The target is shikimate kinase.

Target sequence: MQTEQVRNIVLVGFMASGKSSVSRALSRRCRWPRVDVDDEILARAGKPIADIFRDSGEEAFRELERSVVRDLCVGSGRIIAAGGGSFIDEESRSAMLTGGTVFYLSTTPETIHKRVTKGHPNAPVRPLLAGGDPLERIKELLAQRGPAYAQAHHTVETDNLSPVRVAESILKICGPGLGKNTRSNK

Starting binder sequence: SLEILKIQALLLFYEQNPDIKAGDVLAISFYKEGDKEYLVIYYRKKGKSEEFKVPKELLEALYQ

In silico complex, binder last:
């Protein structure tokens, strides 16, 4: 039985799911370079996202995002942290699923809510935010992304786990598929 | 962390813009201008891209 070779490790997940910390822990442990899609978009555009939207609009941003994702995923031997809406976009999602092994970092709405409120759920410090229900809004935002995240190759539960523990789980799943690190040509 | 700040900015955005659909939130970015730092939410309203700009200091004051 032949274990499939892991070309790239791609991390996807909602904001505050730990993608940055987990990707750094992975990079240290498997010695693969780490890249962040949003950082690469900024570097390639040479200007803030604000100016891309102002100067060229939403579609231009999406085409740039797709181009960055495609270029990263044709290479090998990288830890790719895919932030923002890149995995929600069908073309970018297809490139990630083809070019790497995609891990969805699953964090519950309750854990995200605790991180946002610094563990003070009755946050009397901020009565100005008394409108709306932040937890219900987080649940709604996660639900909208659910169908896309369900397409990831693996789901890794992150609640109550350190980034190091999450990275260890990912490496165990990759196992023999992590052949020798091959230097990226990009 | 920047990811927590992004969610905090988004929650503040929806408190002030409750009718904007989640699918119309296009991007959330960090923006630095001199010594001042901002979170910027780009969203679609009536077919046009709009900005919602929040000083990082304001988010820290609201959530400390």
């Amino acid at each position: 039985m032949q274990t499939e070779q892991v070309r790239n490790i791609v991390l996807v997940g909602f904001m505050a799911s730990g993608k940055s910390s987990v990707s750094r822990a992975l990079s240290r442990r498997c010695r693969w370079p780490r890249v962040d899609v949003d950082d690469e978009i900024l570097a390639r555009a040479g200007k803030p996202i604000a100016d891309i939207f102002r100067d060229s609009g939403e579609e231009a941003f999406r085409e740039l995002e797709r181009s960055v994702v495609r270029d990263l995923c044709v290479g090998s031997g990288r830890i790719i942290a895919a932030g923002g809406g890149s995995f929600i976009d069908e073309e970018s999602r297809s490139a990630m699923l083809t070019g790497g092994t995609v891990f969805y970092l699953s964090t519950t709405p309750e854990t995200i809510h605790k991180r946002v409120t610094k563990g003070h759920p009755n946050a009397p410090v901020r009565p100005l935010l008394a409108g709306g229900d932040p937890l219900e809004r987080i649940k709604e935002l996660l639900a909208q992304r659910g169908p896309a995240y369900a397409q990831a190759h693996h789901t890794v539960e992150t609640d109550n786990l350190s980034p190091v523990r999450v990275a260890e789980s990912i490496l165990k799943i990759c196992g023999p598929g992590l052949g020798k690190n091959t230097r990226s040509n990009k | 962390s920047l990811e927590i700040l992004k969610i905090q900015a988004l929650l503040l955005f929806y408190e002030q813009n409750p009718d904007i659909k989640a699918g119309d939130v296009l991007a959330i970015s960090f923006y630095k201008e001199g010594d001042k730092e901002y979170l910027v939410i780009y969203y679609r309203k009536k077919g046009k891209s709009e900005e919602f700009k929040v000083p990082k200091e304001l988010l820290e004051a609201l959530y400390q």

All structures and binding effects described here are computed predictions, not measurements.

The binder's I7, in its first helix, rests against the target's M15 and V116. What does mutating I to L at position 7 do to binding?

Predicted binding becomes stronger, and the mutation is kept. L7 holds both contacts and adds the target's F14, while the binder's K6 gains a salt bridge to D38 and its Q8 and L11 settle against V116. Leucine branches farther from the backbone than isoleucine, which probably suits this hydrophobic patch.

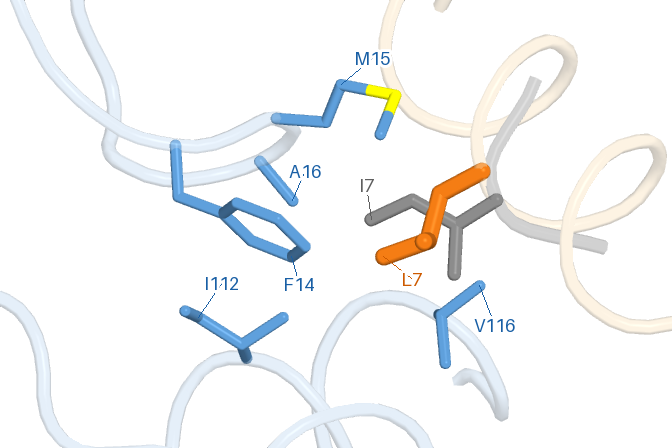
I to L at position 7 near target F14, M15 and V116, with the old side chain gray, the new one orange and target residues blue. These views use one predicted model apiece and draw its polar contacts as dashes; some don't hold up in repeat predictions, and the text doesn't count them.

In the binder's third strand, S49 only grazes the target's F53 and E58. Does binding survive S to V at position 49 intact?

Yes, and it is predicted to improve, so this mutant becomes the best design so far. V49 lies against the target's F53, although the binder's I4 loses contact with R115. Valine likely offers the aromatic ring a better nonpolar partner than serine does.

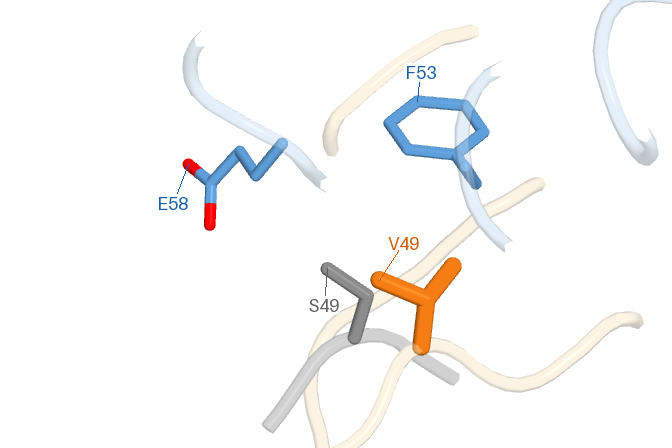
S to V at position 49, with target F53 and E58.

The binder's Y63, in the second helix, touches the target's V116, T117, H120 and L129, and its backbone hydrogen-bonds to H120. Does Y to F at position 63 weaken or strengthen the association?

It does neither appreciably in the prediction, and Y63 stays. Of those contacts, F63 keeps only L129, which suggests that the tyrosine's other interactions bring little net benefit.

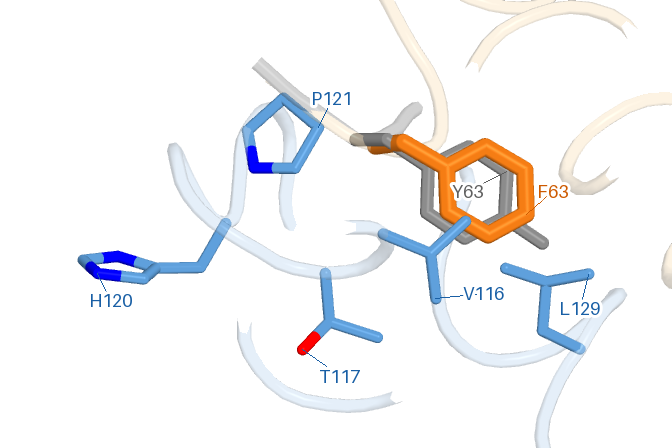
Y to F at position 63, with target V116, T117, H120 and L129.

The binder's L7 sits against the target's F14, M15 and V116. Does L to F at position 7 leave the target more firmly bound than in the best design so far?

No, the modelled hold is far less firm, and L7 stays. F7 keeps the same partners and also reaches the target's I112, I138 and L141, while the binder's L11 loses I138. The ring may crowd the site and disturb its neighbor: touching more residues need not mean fitting better.

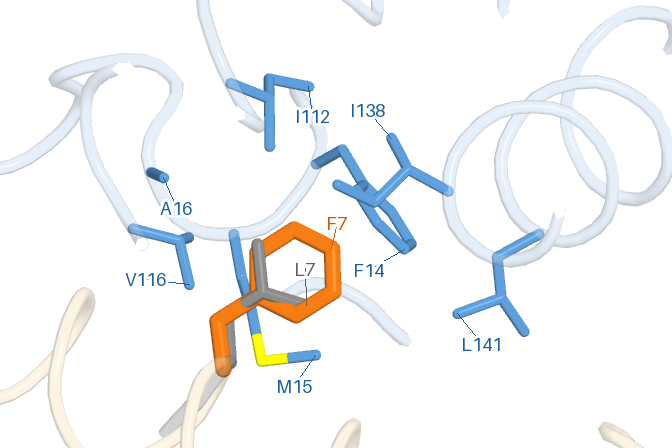
L to F at position 7, with target F14, M15, I112, V116, I138 and L141.

In the binder's first strand, L26 lies against the target's F53 and E58, and its backbone hydrogen-bonds to R62. Is L to M at position 26 predicted to be an improvement?

No, it is a step backward and is dropped. M26 still meets F53 and E58 but lacks the backbone bond. The flexible methionine may fill this spot less snugly than branched leucine.

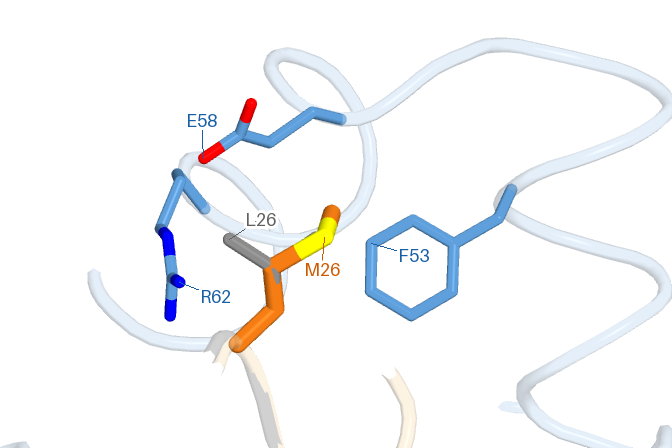
L to M at position 26, with target F53, E58 and R62.

The binder's Q8, in the first helix, touches the target's V116 and hydrogen-bonds to its backbone. What consequence does Q to L at position 8 have?

Predicted binding is essentially unchanged, so Q8 remains. L8 gives up the hydrogen bond but touches the target's V116 and V125, and nearby hydrophobic contacts rearrange. The added nonpolar contact may compensate for the missing bond.

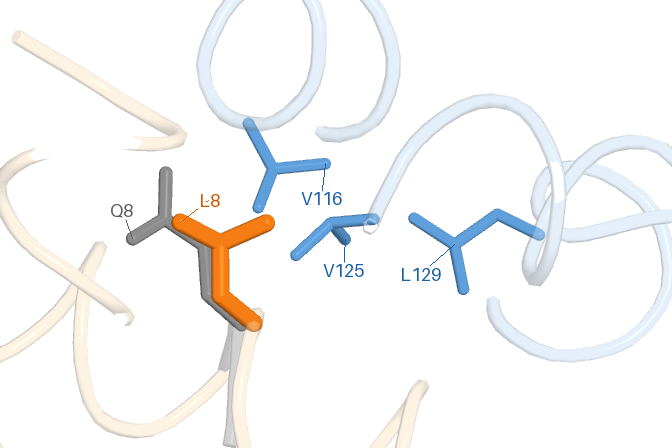
Q to L at position 8, with target V116, V125 and L129.

A22, in a binder loop, makes only glancing contact with the target's L141 and Q144. Does binding hold up after A to Q at position 22?

Yes, it is predicted to stay about the same, and the mutation is not carried forward. Q22 rests against both residues and hydrogen-bonds to Q144. Such a bond may do little more than replace bonds to water.

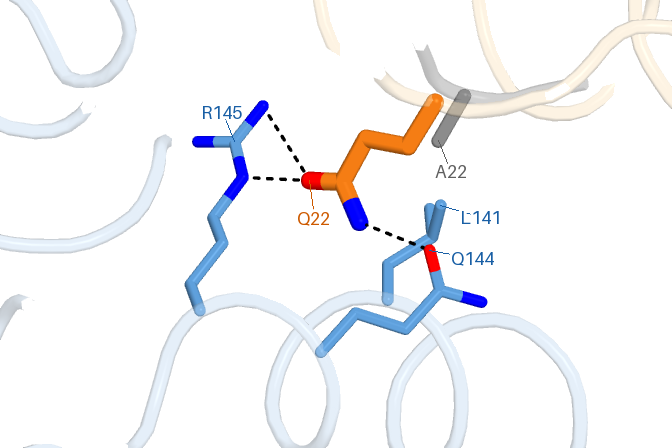
A to Q at position 22, with target L141, Q144 and R145.

The binder's Y14, in the first helix, leans on the target's R137 and L141. Does Y to F at position 14 loosen or tighten the association?

Neither, by the prediction, and Y14 is retained. Phenylalanine touches the same target residues, so the tyrosine hydroxyl appears dispensable.

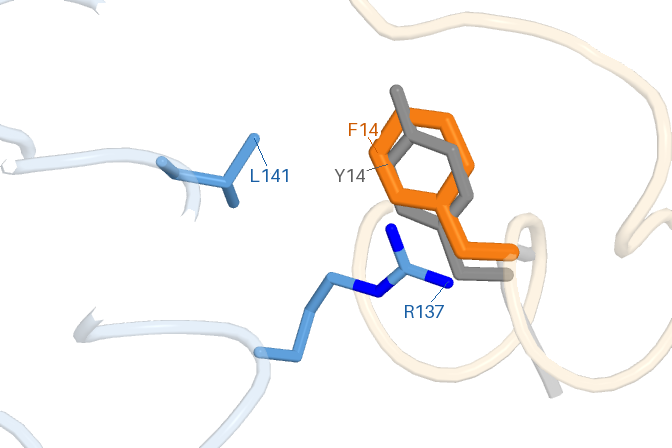
Y to F at position 14, with target R137 and L141.

The binder's V49 touches the target's F53, and its L62, in the second helix, touches L129. Is the target held more firmly with V to K at position 49 and L to F at position 62?

No, it is predicted to be held far less firmly, and both are discarded. K49 only skims the target's E58, and F62 scarcely reaches P124, V125 and R126. The binder's L26 also loses F53, its A27 loses F61, and its Y42 loses I49. A charge beside this hydrophobic cluster is a plausible cause, but the mutant does not separate the two mutations.

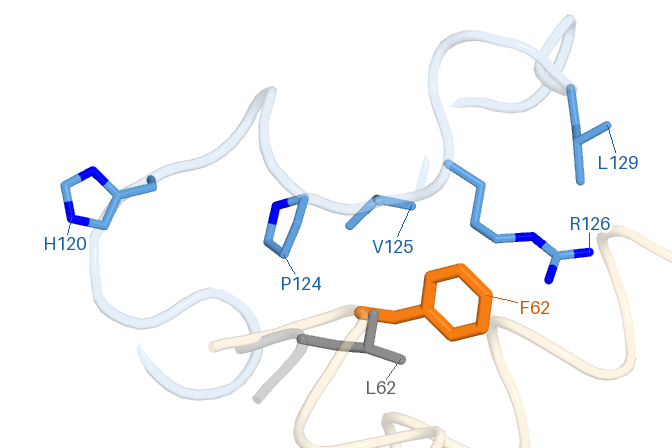
L to F at position 62, with target P124, V125, R126 and L129.

In the binder's first strand, A27 contacts the target's F53 and F61, and I28 contacts M15. Does combining A to G at position 27 with I to S at position 28 improve on the best design so far?

No, the prediction is a large step backward, and neither is kept. Neither new residue maintains contact with the target. Both mutations remove nonpolar surface, and glycine may also loosen the strand, though their shares of the loss are unknown.

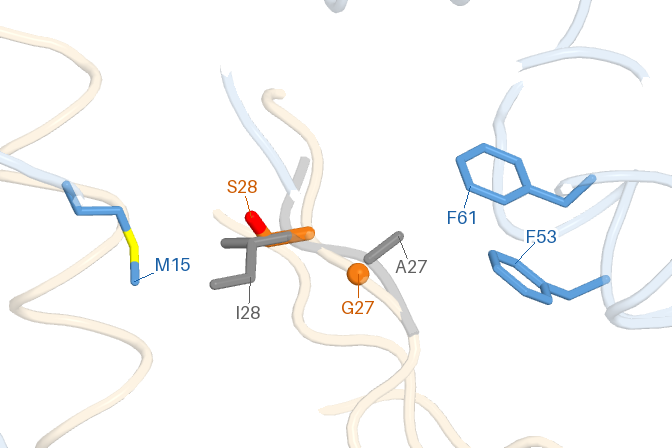
A to G at position 27 and I to S at position 28, with target M15, F53 and F61.

The binder's Y31, in the first strand, has no lasting target contact, while its Y63 touches V116, T117, H120 and L129. What happens to binding with Y to E at position 31 and Y to F at position 63?

Predicted binding becomes stronger, and both mutations enter the best design so far. E31 just brushes the target's I49, and F63 rests on L129. Since F63 alone makes little difference, the gain seems to depend on E31, by itself or together with F63. The contacts do not explain why.

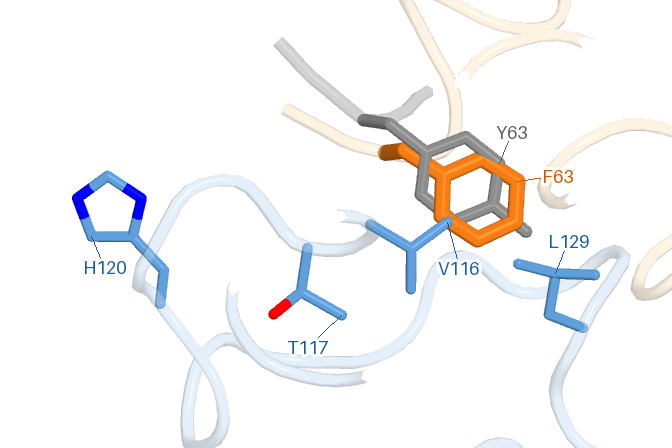
Y to F at position 63, with target V116, T117, H120 and L129.

The binder's E15, in the first helix, touches the target's L129 and hydrogen-bonds to the backbone of G132. Does binding come through E to D at position 15 intact?

Yes, it is predicted to be intact but no better, so E15 stays. D15 keeps L129 and bonds to the backbone of G131 instead. This target loop apparently accommodates either length of acidic side chain.

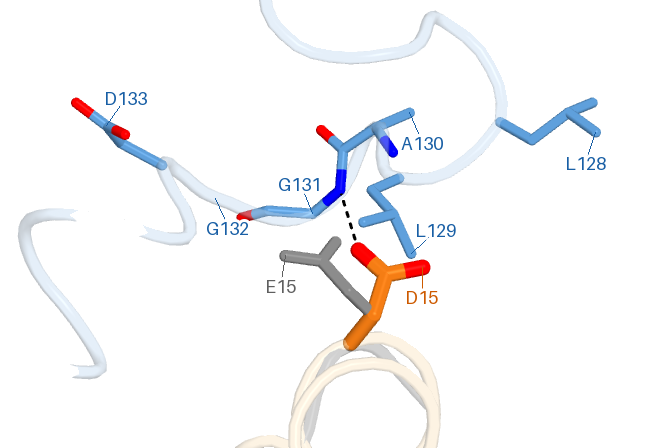
E to D at position 15, with target L129, G131 and G132.

The binder's L12, in the first helix, touches the target's L128, and its L26 touches F53 and E58. Do L to I at position 12 and L to N at position 26 together weaken or strengthen the association?

They weaken the computed association and are set aside. I12 still meets L128, while N26 keeps both partners and adds a hydrogen bond to E58 and a backbone bond to R62. Placing a polar amide against F53 may cost more than those bonds repay, though I12 could also contribute.

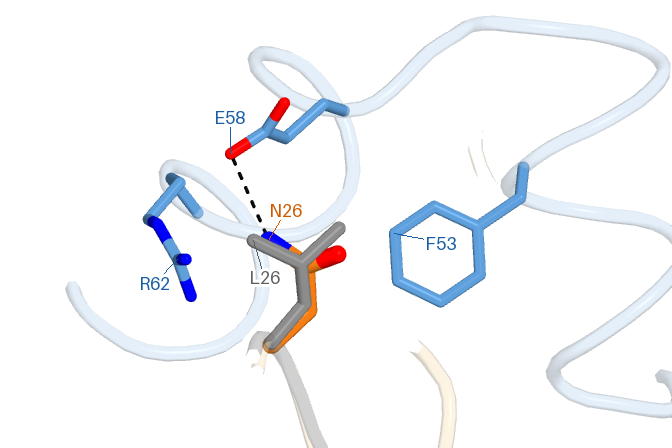
L to N at position 26, with target F53, E58 and R62.

The binder's Q8 touches the target's V116 and bonds to its backbone, and the binder's L62 now lies against R126 and L128. Do Q to E at position 8 and L to F at position 62 give a firmer hold?

No, the predicted hold is less firm, and neither is adopted. F62 keeps both partners, but E8 loses the hydrogen bond and hardly meets V116. The binder's I4 and L11 lose V116 too. This points toward position 8, although the pair alone cannot establish it.

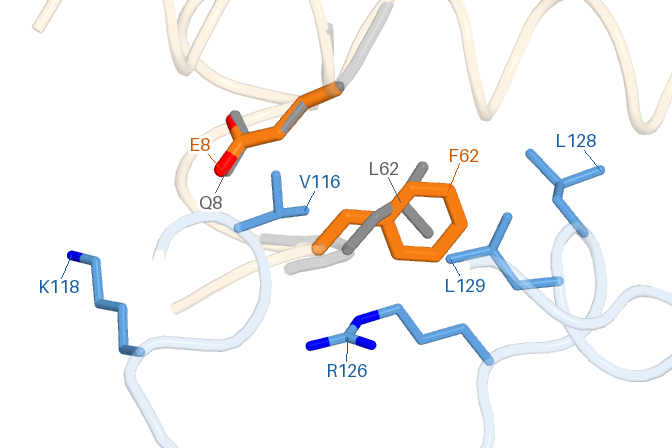
L to F at position 62 and Q to E at position 8, with target V116, R126 and L128.

Is Q to E at position 8 alone, replacing the glutamine bonded to the target's V116, expected to be an improvement?

No, it is a predicted setback, and Q8 stays. E8 hydrogen-bonds to the target's H120 instead, and the binder's L11 loses V116 and P134. Charged glutamate cannot donate a hydrogen bond to a backbone carbonyl. Leucine cannot either, yet is tolerated, so the likelier problem is a charge beside the nonpolar V116.

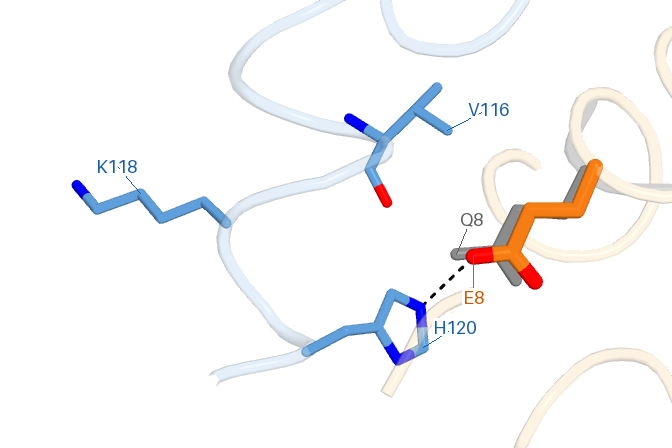
Q to E at position 8, with target V116, K118 and H120.

The binder's E15 meets the target's L129 and G132, and its Y42, in the second strand, covers I49, A50 and F53. What follows from E to D at position 15 together with Y to E at position 42?

Predicted binding becomes far weaker, and the mutant is dropped. The binder sits differently on the target, with E42 making no stable contact. D15 now touches the target's M15, bonds to the backbone of A16 and forms a salt bridge with K19, close to the like-charged D38. Because D15 alone is tolerated, losing the aromatic ring at position 42 is the likely cause.

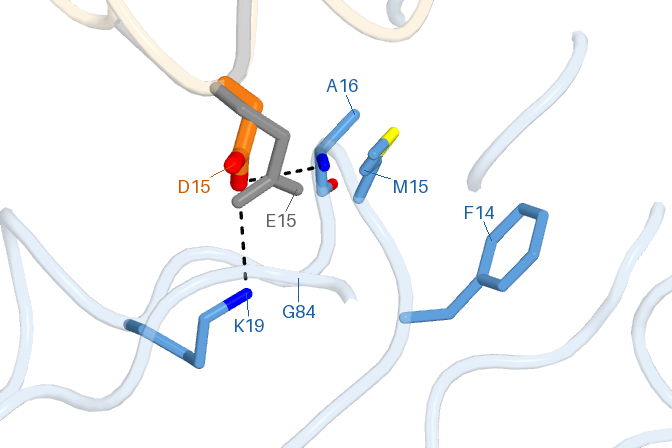
E to D at position 15, with the old binder laid onto the new pose near target M15, A16 and K19.

The binder's Y14 touches the target's R137, while its E15 touches L129 and bonds to the backbone of G132. Does binding withstand Y to F at position 14 combined with E to D at position 15?

Yes, predicted binding is about equal, and the best design so far stands. The binder's F14 contacts the target's R137 and L141, and D15 keeps L129 while bonding to the backbones of G131 and G132. These conservative mutations seem to preserve the same roles together as they do separately.

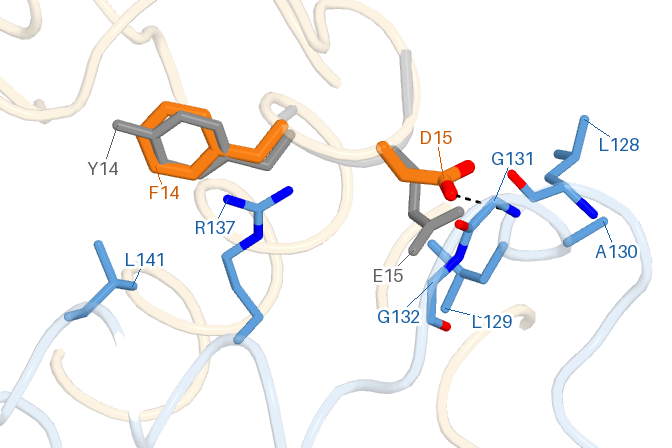
E to D at position 15 and Y to F at position 14, with target L129, G131, G132, R137 and L141.

The best design overall carries L7, E31, V49 and F63. It ranks far above the start in predicted binding, and its interface is modelled with confidence.

Final binder sequence: SLEILKLQALLLFYEQNPDIKAGDVLAISFEKEGDKEYLVIYYRKKGKVEEFKVPKELLEALFQ

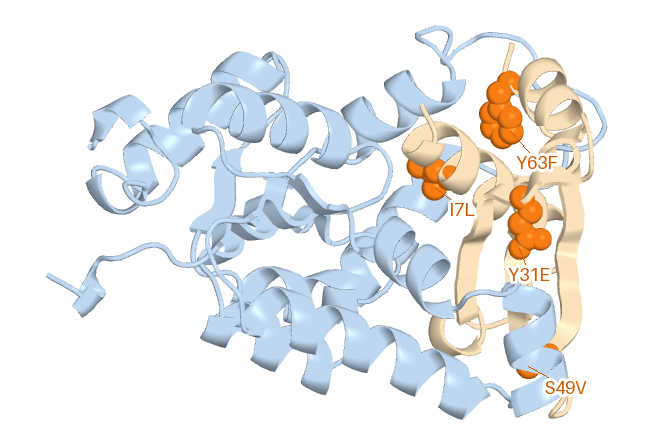
The final complex, with the target pale blue, the binder pale orange and side chains that differ from the start as orange spheres.

The predictions favor a binder that covers two hydrophobic areas of the target with well-fitted side chains. At the target's F14, M15 and V116, they prefer leucine at binder position 7 over isoleucine, and strongly over phenylalanine. The binder's I4 and L11 also meet V116, and position 8 does best uncharged, as glutamine or leucine. Around the target's I49, F53 and F61, they favor valine at binder position 49 and leucine at 26. Combined mutations also argue for keeping the binder's Y42 and its A27 and I28 pair.

Around these areas, the binder's E3, K6 and R44 form modelled salt bridges with the target's K19, D38 and E58, though no mutant tests them. Binder position 14 accepts tyrosine or phenylalanine, position 15 accepts either acid, and E31 with F63 is favored for reasons the contacts leave unclear. The predictions discourage overfilling position 7, placing charges against the hydrophobic areas, and stripping nonpolar side chains from the strand positions that touch them. Extra contacts or hydrogen bonds alone are no assurance of better predicted binding.